Q: What surface does the binder cover on this target, an Hpt domain-containing protein from an uncultured Desulfovibrio species?

The target sequence: MGEHFLDVKEALPRVGGNETLYRKLLGTFMEDERETAVQVEGALRNDDRDTAWKLVHNLKGAAANLGAKPLASAAFELEMAIRAGADTAALLGRFSRTLTDTLVAMATYRSA

The starting nanobody: EVQLVESGGGLVQAGGSLRLSCVASGITLSSYGMAWYRQPPGNERDWVATIGVEITKYADSVKGRFTVSRDNAKNTLYLQMNSLEPEDTATYYCWDIIRNIWGQGTLVTVSS

In silico complex, binder last:
């Protein structure tokens, strides 16, 4: 169920209940972030931890504001591992899968 | 460079079945984060189904009759359509949500 990945009830009050604005913000997020998991993987492969962290950190904030709680949580765990110099392979995988399902939920909400 | 090609449309009697295919040309189709839409004659494009990693969603009008799936070996997204009704008449499009690429559509006509 898409509600697991996108908590609209919790997020809508942040935009004053303005559903048209919320749908627009979801579209902007989708456009801005659909390649982020690939970009993070590339940055980590190039040992560019600063770029990887910035990408994940920025996504985390936007996801939280829009009600994408599982994605914000996966992003938080991944950014902490990047900063700590810990192994990121499993966390990147979970981040990527959660991002995909979050984008699916957003697309579904915008279309319904 | 990347194109999505739908096929499998045609004329079918009410109660019949069709399976639509969507194949990416030149690259591997996204494993998940895909959708089917349809445009009835003279109407706007309507959402049909979305396939994610952990979730799959269907429009209420097609639940229980349509199934979206993916065959990785054939690099193909499918829409199995059963118990077709005249109201299902439309041009059907696939959408790669991750790459934001649309196919050109395949026409399904369901006769009474």
């Amino acid at each position: 169920m898409g509600e697991h990945f996108l908590d609209v009830k919790e997020a809508l009050p942040r935009v004053g209940g303005n559903e048209t604005l919320y749908r627009k913000l979801l579209g902007t997020f989708m456009e801005d972030e659909r390649e982020t998991a690939v970009q993070v993987e590339g940055a980590l492969r190039n040992d560019d931890r600063d770029t990887a962290w910035k990408l994940v950190h920025n996504l985390k904030g936007a996801a939280a504001n829009l009600g994408a709680k599982p994605l914000a949580s996966a992003a938080f765990e991944l950014e902490m591992a990047i900063r700590a110099g810990a192994d990121t392979a499993a966390l990147l995988g979970r981040f990527s899968r959660t991002l995909t399902d979050t984008l699916v939920a957003m697309a579904t909400y915008r279309s319904a | 460079e990347v194109q999505l090609v739908e096929s499998g449309g045609g004329l079918v009697q009410a109660g019949g079945s069709l399976r639509l295919s969507c194949v990416a040309s030149g690259i591997t189709l996204s494993s998940y984060g895909m959708a089917w839409y349809r445009q009835p004659p003279g109407n706007e494009r309507d959402w049909v189904a979305t396939i994610g990693v952990e979730i799959t969603k269907y429009a209420d009008s097609v639940k229980g009759r349509f199934t979206v799936s993916r065959d990785n070996a054939k690099n193909t997204l499918y829409l199995q359509m059963n118990s077709l009704e005249p109201e299902d008449t439309a041009t059907y499009y696939c959408w790669d949500i991750i790459r934001n690429i649309w196919g050109q559509g395949t026409l399904v006509t369901v006769s009474s």

A: It covers a mostly helical patch: the target's C-terminal helix from Arg97 to Ser111, with Arg34 and the N-terminus alongside. Both chains are numbered sequentially, without an antibody scheme. Every structure and outcome here is computed, and none is measured.

Q: What does a candidate with the swaps I51V and I97E do?

A: Binder Ile51 grazes target Val104, while Ile97 in CDR3 packs on target Val104 and Ala107 and makes a backbone hydrogen bond to Arg34. The modelled interface deteriorates sharply, leaving no reliable pose. A charge against nonpolar side chains is a plausible cause, though neither swap is isolated.

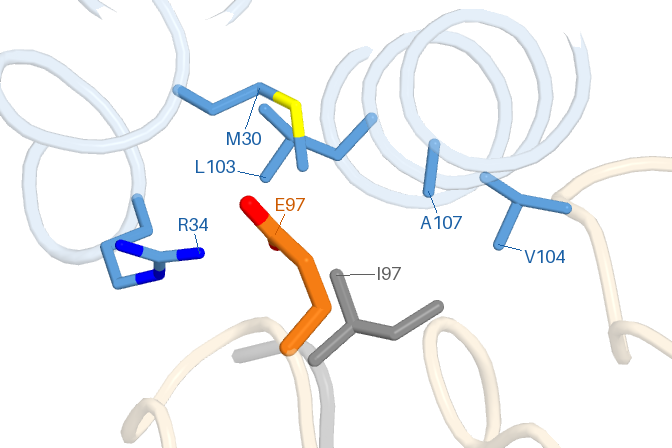
I97E overlaid on the parent's pose near target Arg34, Val104 and Ala107, with the old side chain gray, the new orange and the target blue. Dashes in these pictures mark polar contacts in a single prediction; the description keeps to bonds found in a majority of the models.

Q: What about E54I with I98Y?

A: Binder Glu54 in CDR2 touches target Phe5, and Ile98 touches target Thr100; their backbone hydrogen bonds go to target Asp101 and Arg34, respectively. The predicted effect is strongly negative. Without a dependable pose, the cause stays unclear.

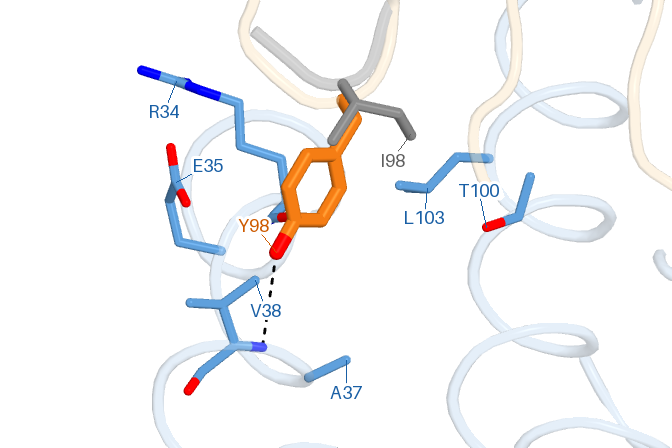
I98Y near target Arg34, Thr100 and Leu103.

Q: And T50Y?

A: Thr50 in CDR2 rests on target Val104. The swap is predicted to be highly deleterious, and no convincing complex forms. There is probably too little room for an aromatic ring against the helix.

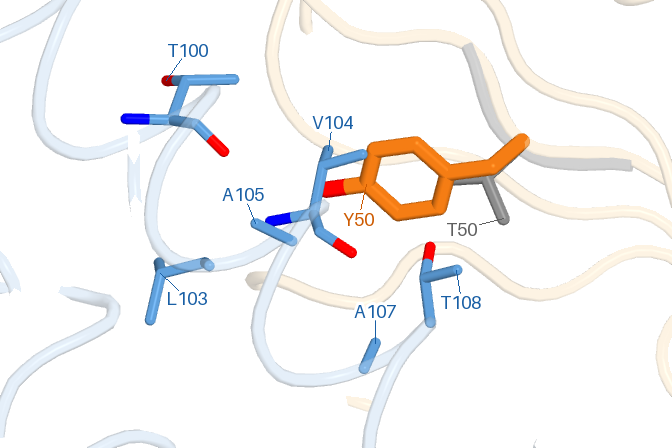
T50Y overlaid on the parent's pose near target Val104 and Thr108.

Q: How does V53E fare?

A: Val53 in CDR2 packs on target Arg97, Thr100 and Asp101, with a backbone hydrogen bond to the last. The modelled interaction gets far weaker, and the pose becomes uncertain. Glutamate likely sacrifices nonpolar packing and repels Asp101, despite the nearby arginine.

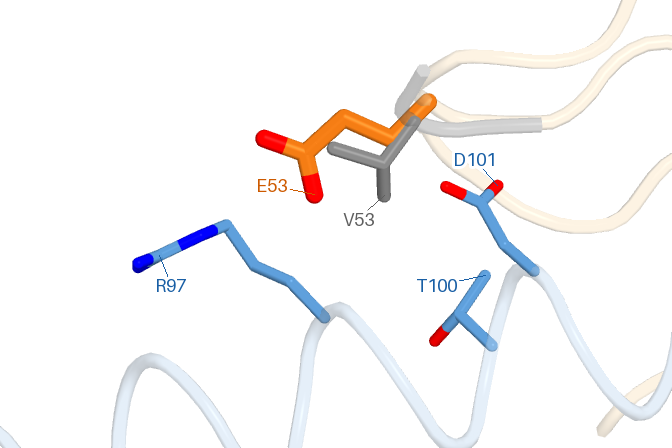
V53E near target Arg97, Thr100 and Asp101.

Q: What happens with Y32F and N100L?

A: Tyr32 in CDR1 brushes target Thr100, and binder Asn100 lies against target Arg34. The pair is predicted to be neutral. Both contacts persist, suggesting that neither polar group is essential. Binder Ile55 gains contact with target Asp101, while Ile97 loses its hydrogen bond. The parent sequence stays.

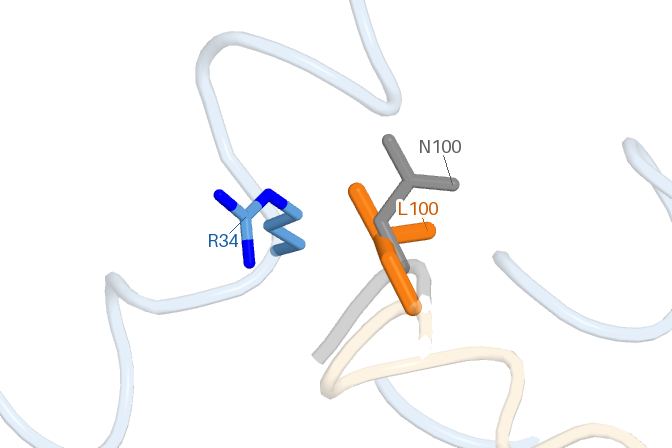
N100L beside target Arg34.

Q: What does I97R do?

A: It replaces the binder isoleucine lying on target Val104 and Ala107. The modelled interface deteriorates severely, with no trustworthy pose. Together with the glutamate candidate, this suggests that the patch suits neither charge.

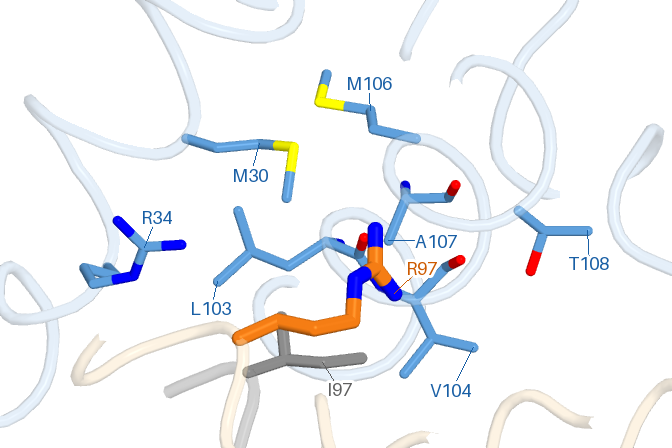
I97R overlaid on the parent's pose near target Arg34, Val104 and Ala107.

Q: And V53I?

A: This adds one carbon to the valine touching target Arg97, Thr100 and Asp101. The predicted effect is positive, making this the parent sequence. Ile53 keeps the backbone bond and packs on Arg97 and Thr100, while binder Ile55 now touches Asp101. The longer nonpolar side chain may fill the space better.

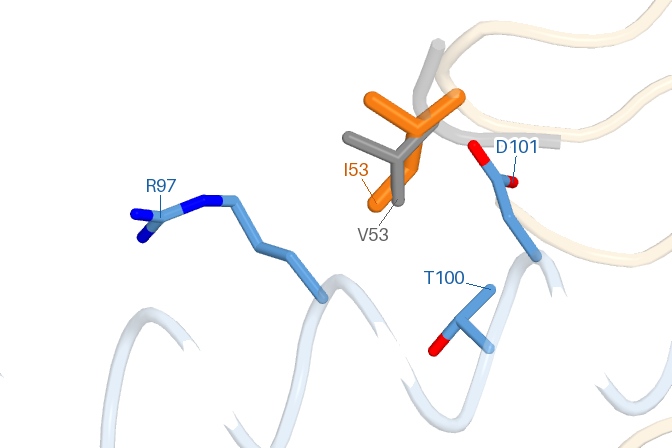
V53I near target Arg97, Thr100 and Asp101.

Q: How about Y32V with I98Y?

A: Binder Tyr32 skims target Thr100; Ile98 now packs on target Thr100 and Leu103 and bonds to Arg34. The modelled interaction gets weaker. Val32 still skims Thr100, but Tyr98 shifts its packing to target Arg34 and Glu35, adding a hydrogen bond to the Arg34 backbone. Binder Ile97 reaches target Leu103, and Thr50 leaves Val104. The ring may displace the binder, although Y32V could contribute.

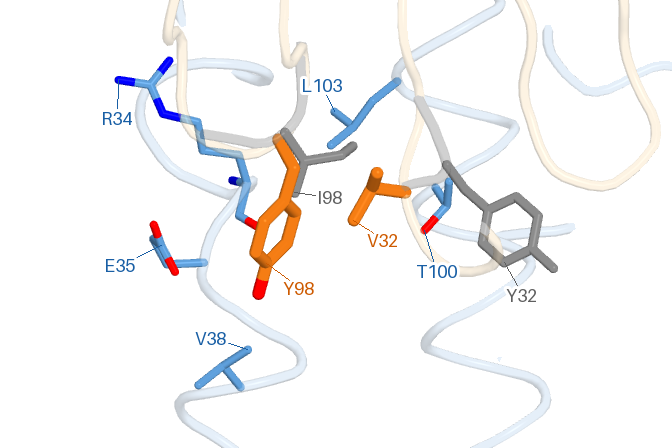
I98Y and Y32V, with target Arg34, Glu35, Thr100 and Leu103.

Q: What comes of I53E with E54Y?

A: Binder Ile53 sits on target Arg97 and Thr100, Glu54 sits on target Phe5, and both make backbone bonds to Asp101. The predicted effect is heavily negative, without a credible pose. Glutamate at 53 is damaging alone, so little can be inferred about the tyrosine.

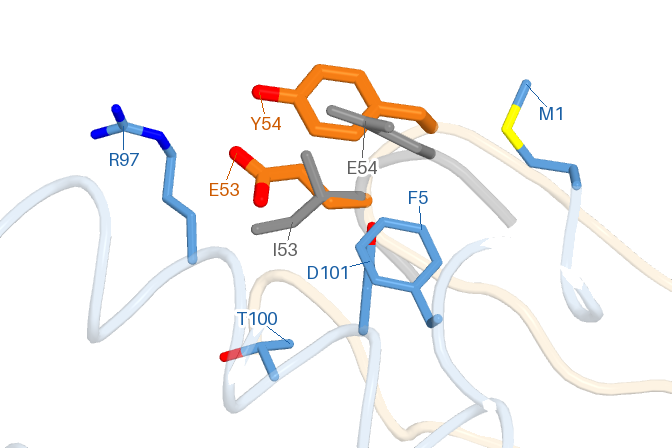
E54Y and I53E overlaid on the parent's pose near target Phe5, Arg97 and Asp101.

Q: And K57Q with I97L?

A: Lys57 in CDR2 now touches target Thr108, and binder Ile97 contacts target Val104, Ala107 and Arg34. The combination is predicted to be deleterious. Gln57 retains its contact, whereas Leu97 packs on Leu103 and Val104, losing Ala107 and the bond to Arg34. Leucine's different branching may fit less well, but the lost lysine charge could also matter.

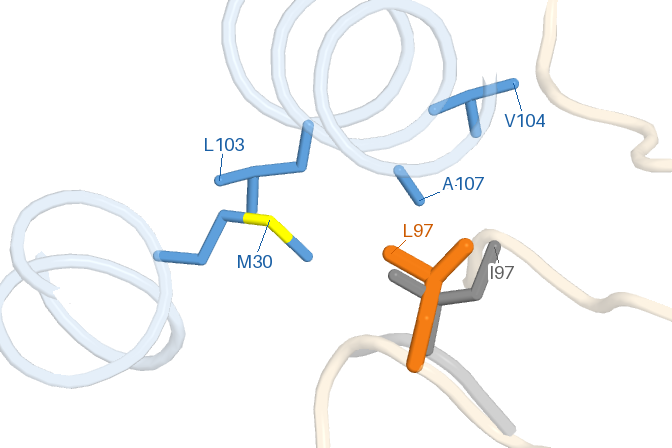
I97L near target Leu103, Val104 and Ala107.

Q: What does I53A do?

A: It trims the binder side chain that packs on target Arg97 and Thr100. The modelled interaction gets much weaker, and no pose is well supported. A methyl group is probably too small to maintain that packing.

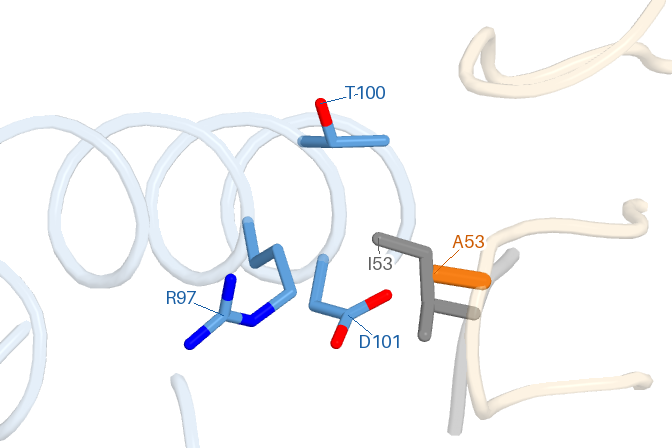
I53A near target Arg97, Thr100 and Asp101.

Q: What about I53P with I97L?

A: Binder Ile53 touches target Arg97 and Thr100 and bonds to Asp101; binder Ile97 covers target Val104 and Ala107. The modelled interface deteriorates. Pro53 packs on Thr100 and Asp101 but, lacking a backbone NH, makes no hydrogen bond there; binder Ile55 supplies one instead. Leu97 keeps Val104 and the Arg34 bond, yet both it and binder Trp95 lose Ala107. Either swap could be responsible.

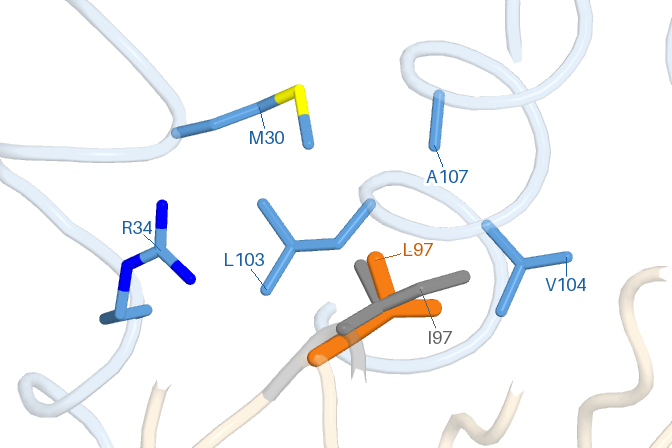
I97L near target Arg34, Val104 and Ala107.

Q: And Y32H?

A: Binder Tyr32 has only glancing contact with target Thr100. The predicted effect is neutral, so the parent sequence stands. Histidine touches just as lightly, consistent with a peripheral position.

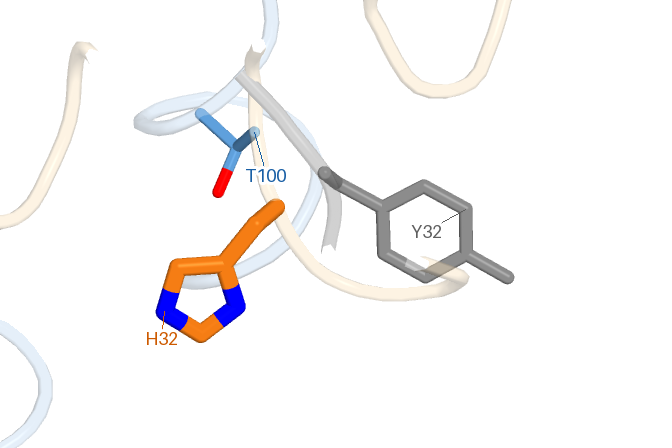
Y32H beside target Thr100.

Q: How do S31L and E54N fare?

A: Ser31 in CDR1 has no stable target contact. Binder Glu54 packs on target Phe5 and makes a backbone bond to Asp101, putting two negative charges close together. The modelled interface improves, and this candidate becomes the parent sequence. Leu31 makes no lasting contact, and Asn54 keeps both interactions without the charge. Binder Thr50 loses target Val104, and Ile98 its Arg34 bond. Reduced repulsion is a plausible explanation, though the swaps are not separated.

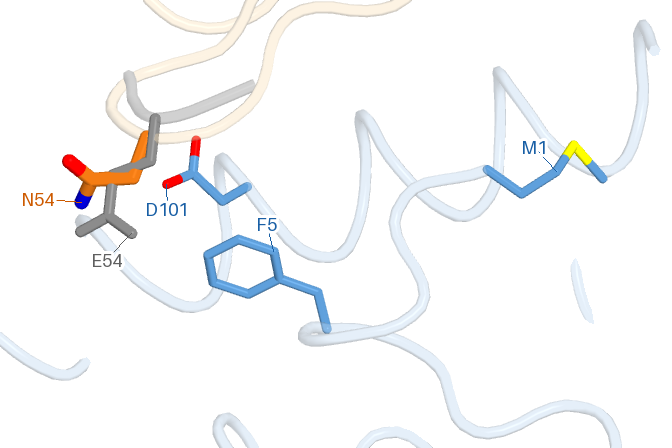
E54N near target Phe5 and Asp101.

Q: What does I55V do?

A: Ile55 in CDR2 now packs on target Phe5, Asp101, Val104 and Ala105. The predicted effect is strongly negative. Val55 reaches only Asp101 and Val104, and binder Asn54 also loses Phe5. Asn54 gains a hydrogen bond to Asp101 and binder Thr50 regains Val104, but these apparently cannot replace the nonpolar packing bridging two target helices.

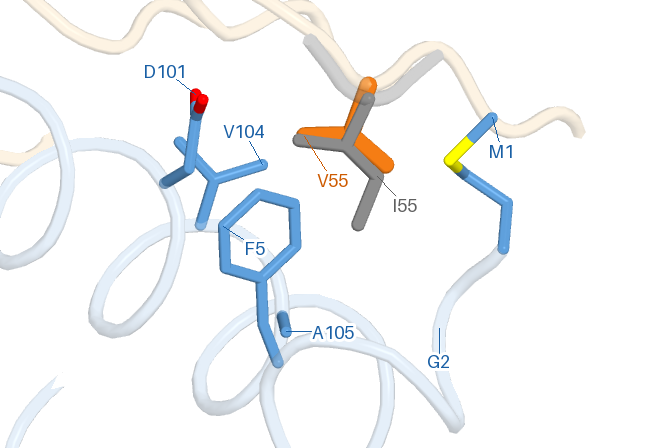
I55V near target Phe5, Asp101, Val104 and Ala105.

Q: And L29I with I98V?

A: Leu29 in CDR1 has no persistent target contact, while binder Ile98 packs on target Thr100 and Leu103. The pair is predicted to be beneficial and is carried forward. Ile29 still makes no steady contact; Val98 gives up the packing but restores the backbone bond to target Arg34. A smaller side chain may let CDR3 settle, though L29I could act indirectly.

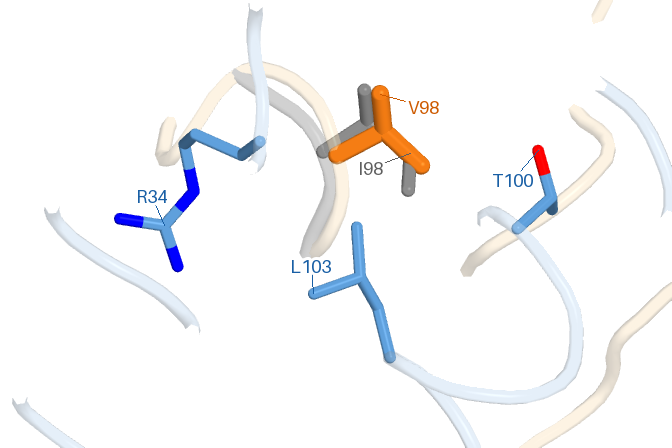
I98V near target Arg34, Thr100 and Leu103.

Q: Which design is best overall?

A: The one carrying L29I, S31L, V53I, E54N and I98V. Its modelled interaction is far stronger than the starting design's, and the interface is predicted with confidence.

Its sequence: EVQLVESGGGLVQAGGSLRLSCVASGITISLYGMAWYRQPPGNERDWVATIGINITKYADSVKGRFTVSRDNAKNTLYLQMNSLEPEDTATYYCWDIVRNIWGQGTLVTVSS

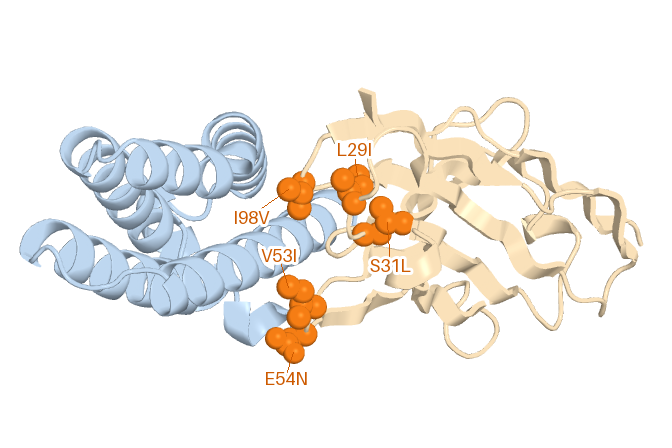
The whole final complex, with the target pale blue, the binder pale orange and the changed side chains as orange spheres.

Q: What does this target want from a binder?

A: The predictions favor closely fitted nonpolar side chains along its C-terminal helix: isoleucine at binder 53 against target Arg97 and Thr100, at 55 against Val104 and Ala105, and at 97 against Leu103, Val104 and Ala107. Backbone hydrogen bonds link binder 53 and 54 to target Asp101, and binder 97 and 98 to Arg34. Neutral asparagine at 54 and compact valine at 98 appear suitable, although each arrives with a second swap.

Binder Tyr37, Trp47 and Trp95 cover target Ser111, Thr108 and Ala107, respectively, with no alternatives tested, while Thr50 hydrogen-bonds to Thr108. Binder positions 32 and 100 look tolerant. The predictions disfavor charge at binder 97, glutamate or alanine at 53, shortening 55, and a bulky ring at 50 and probably at 98.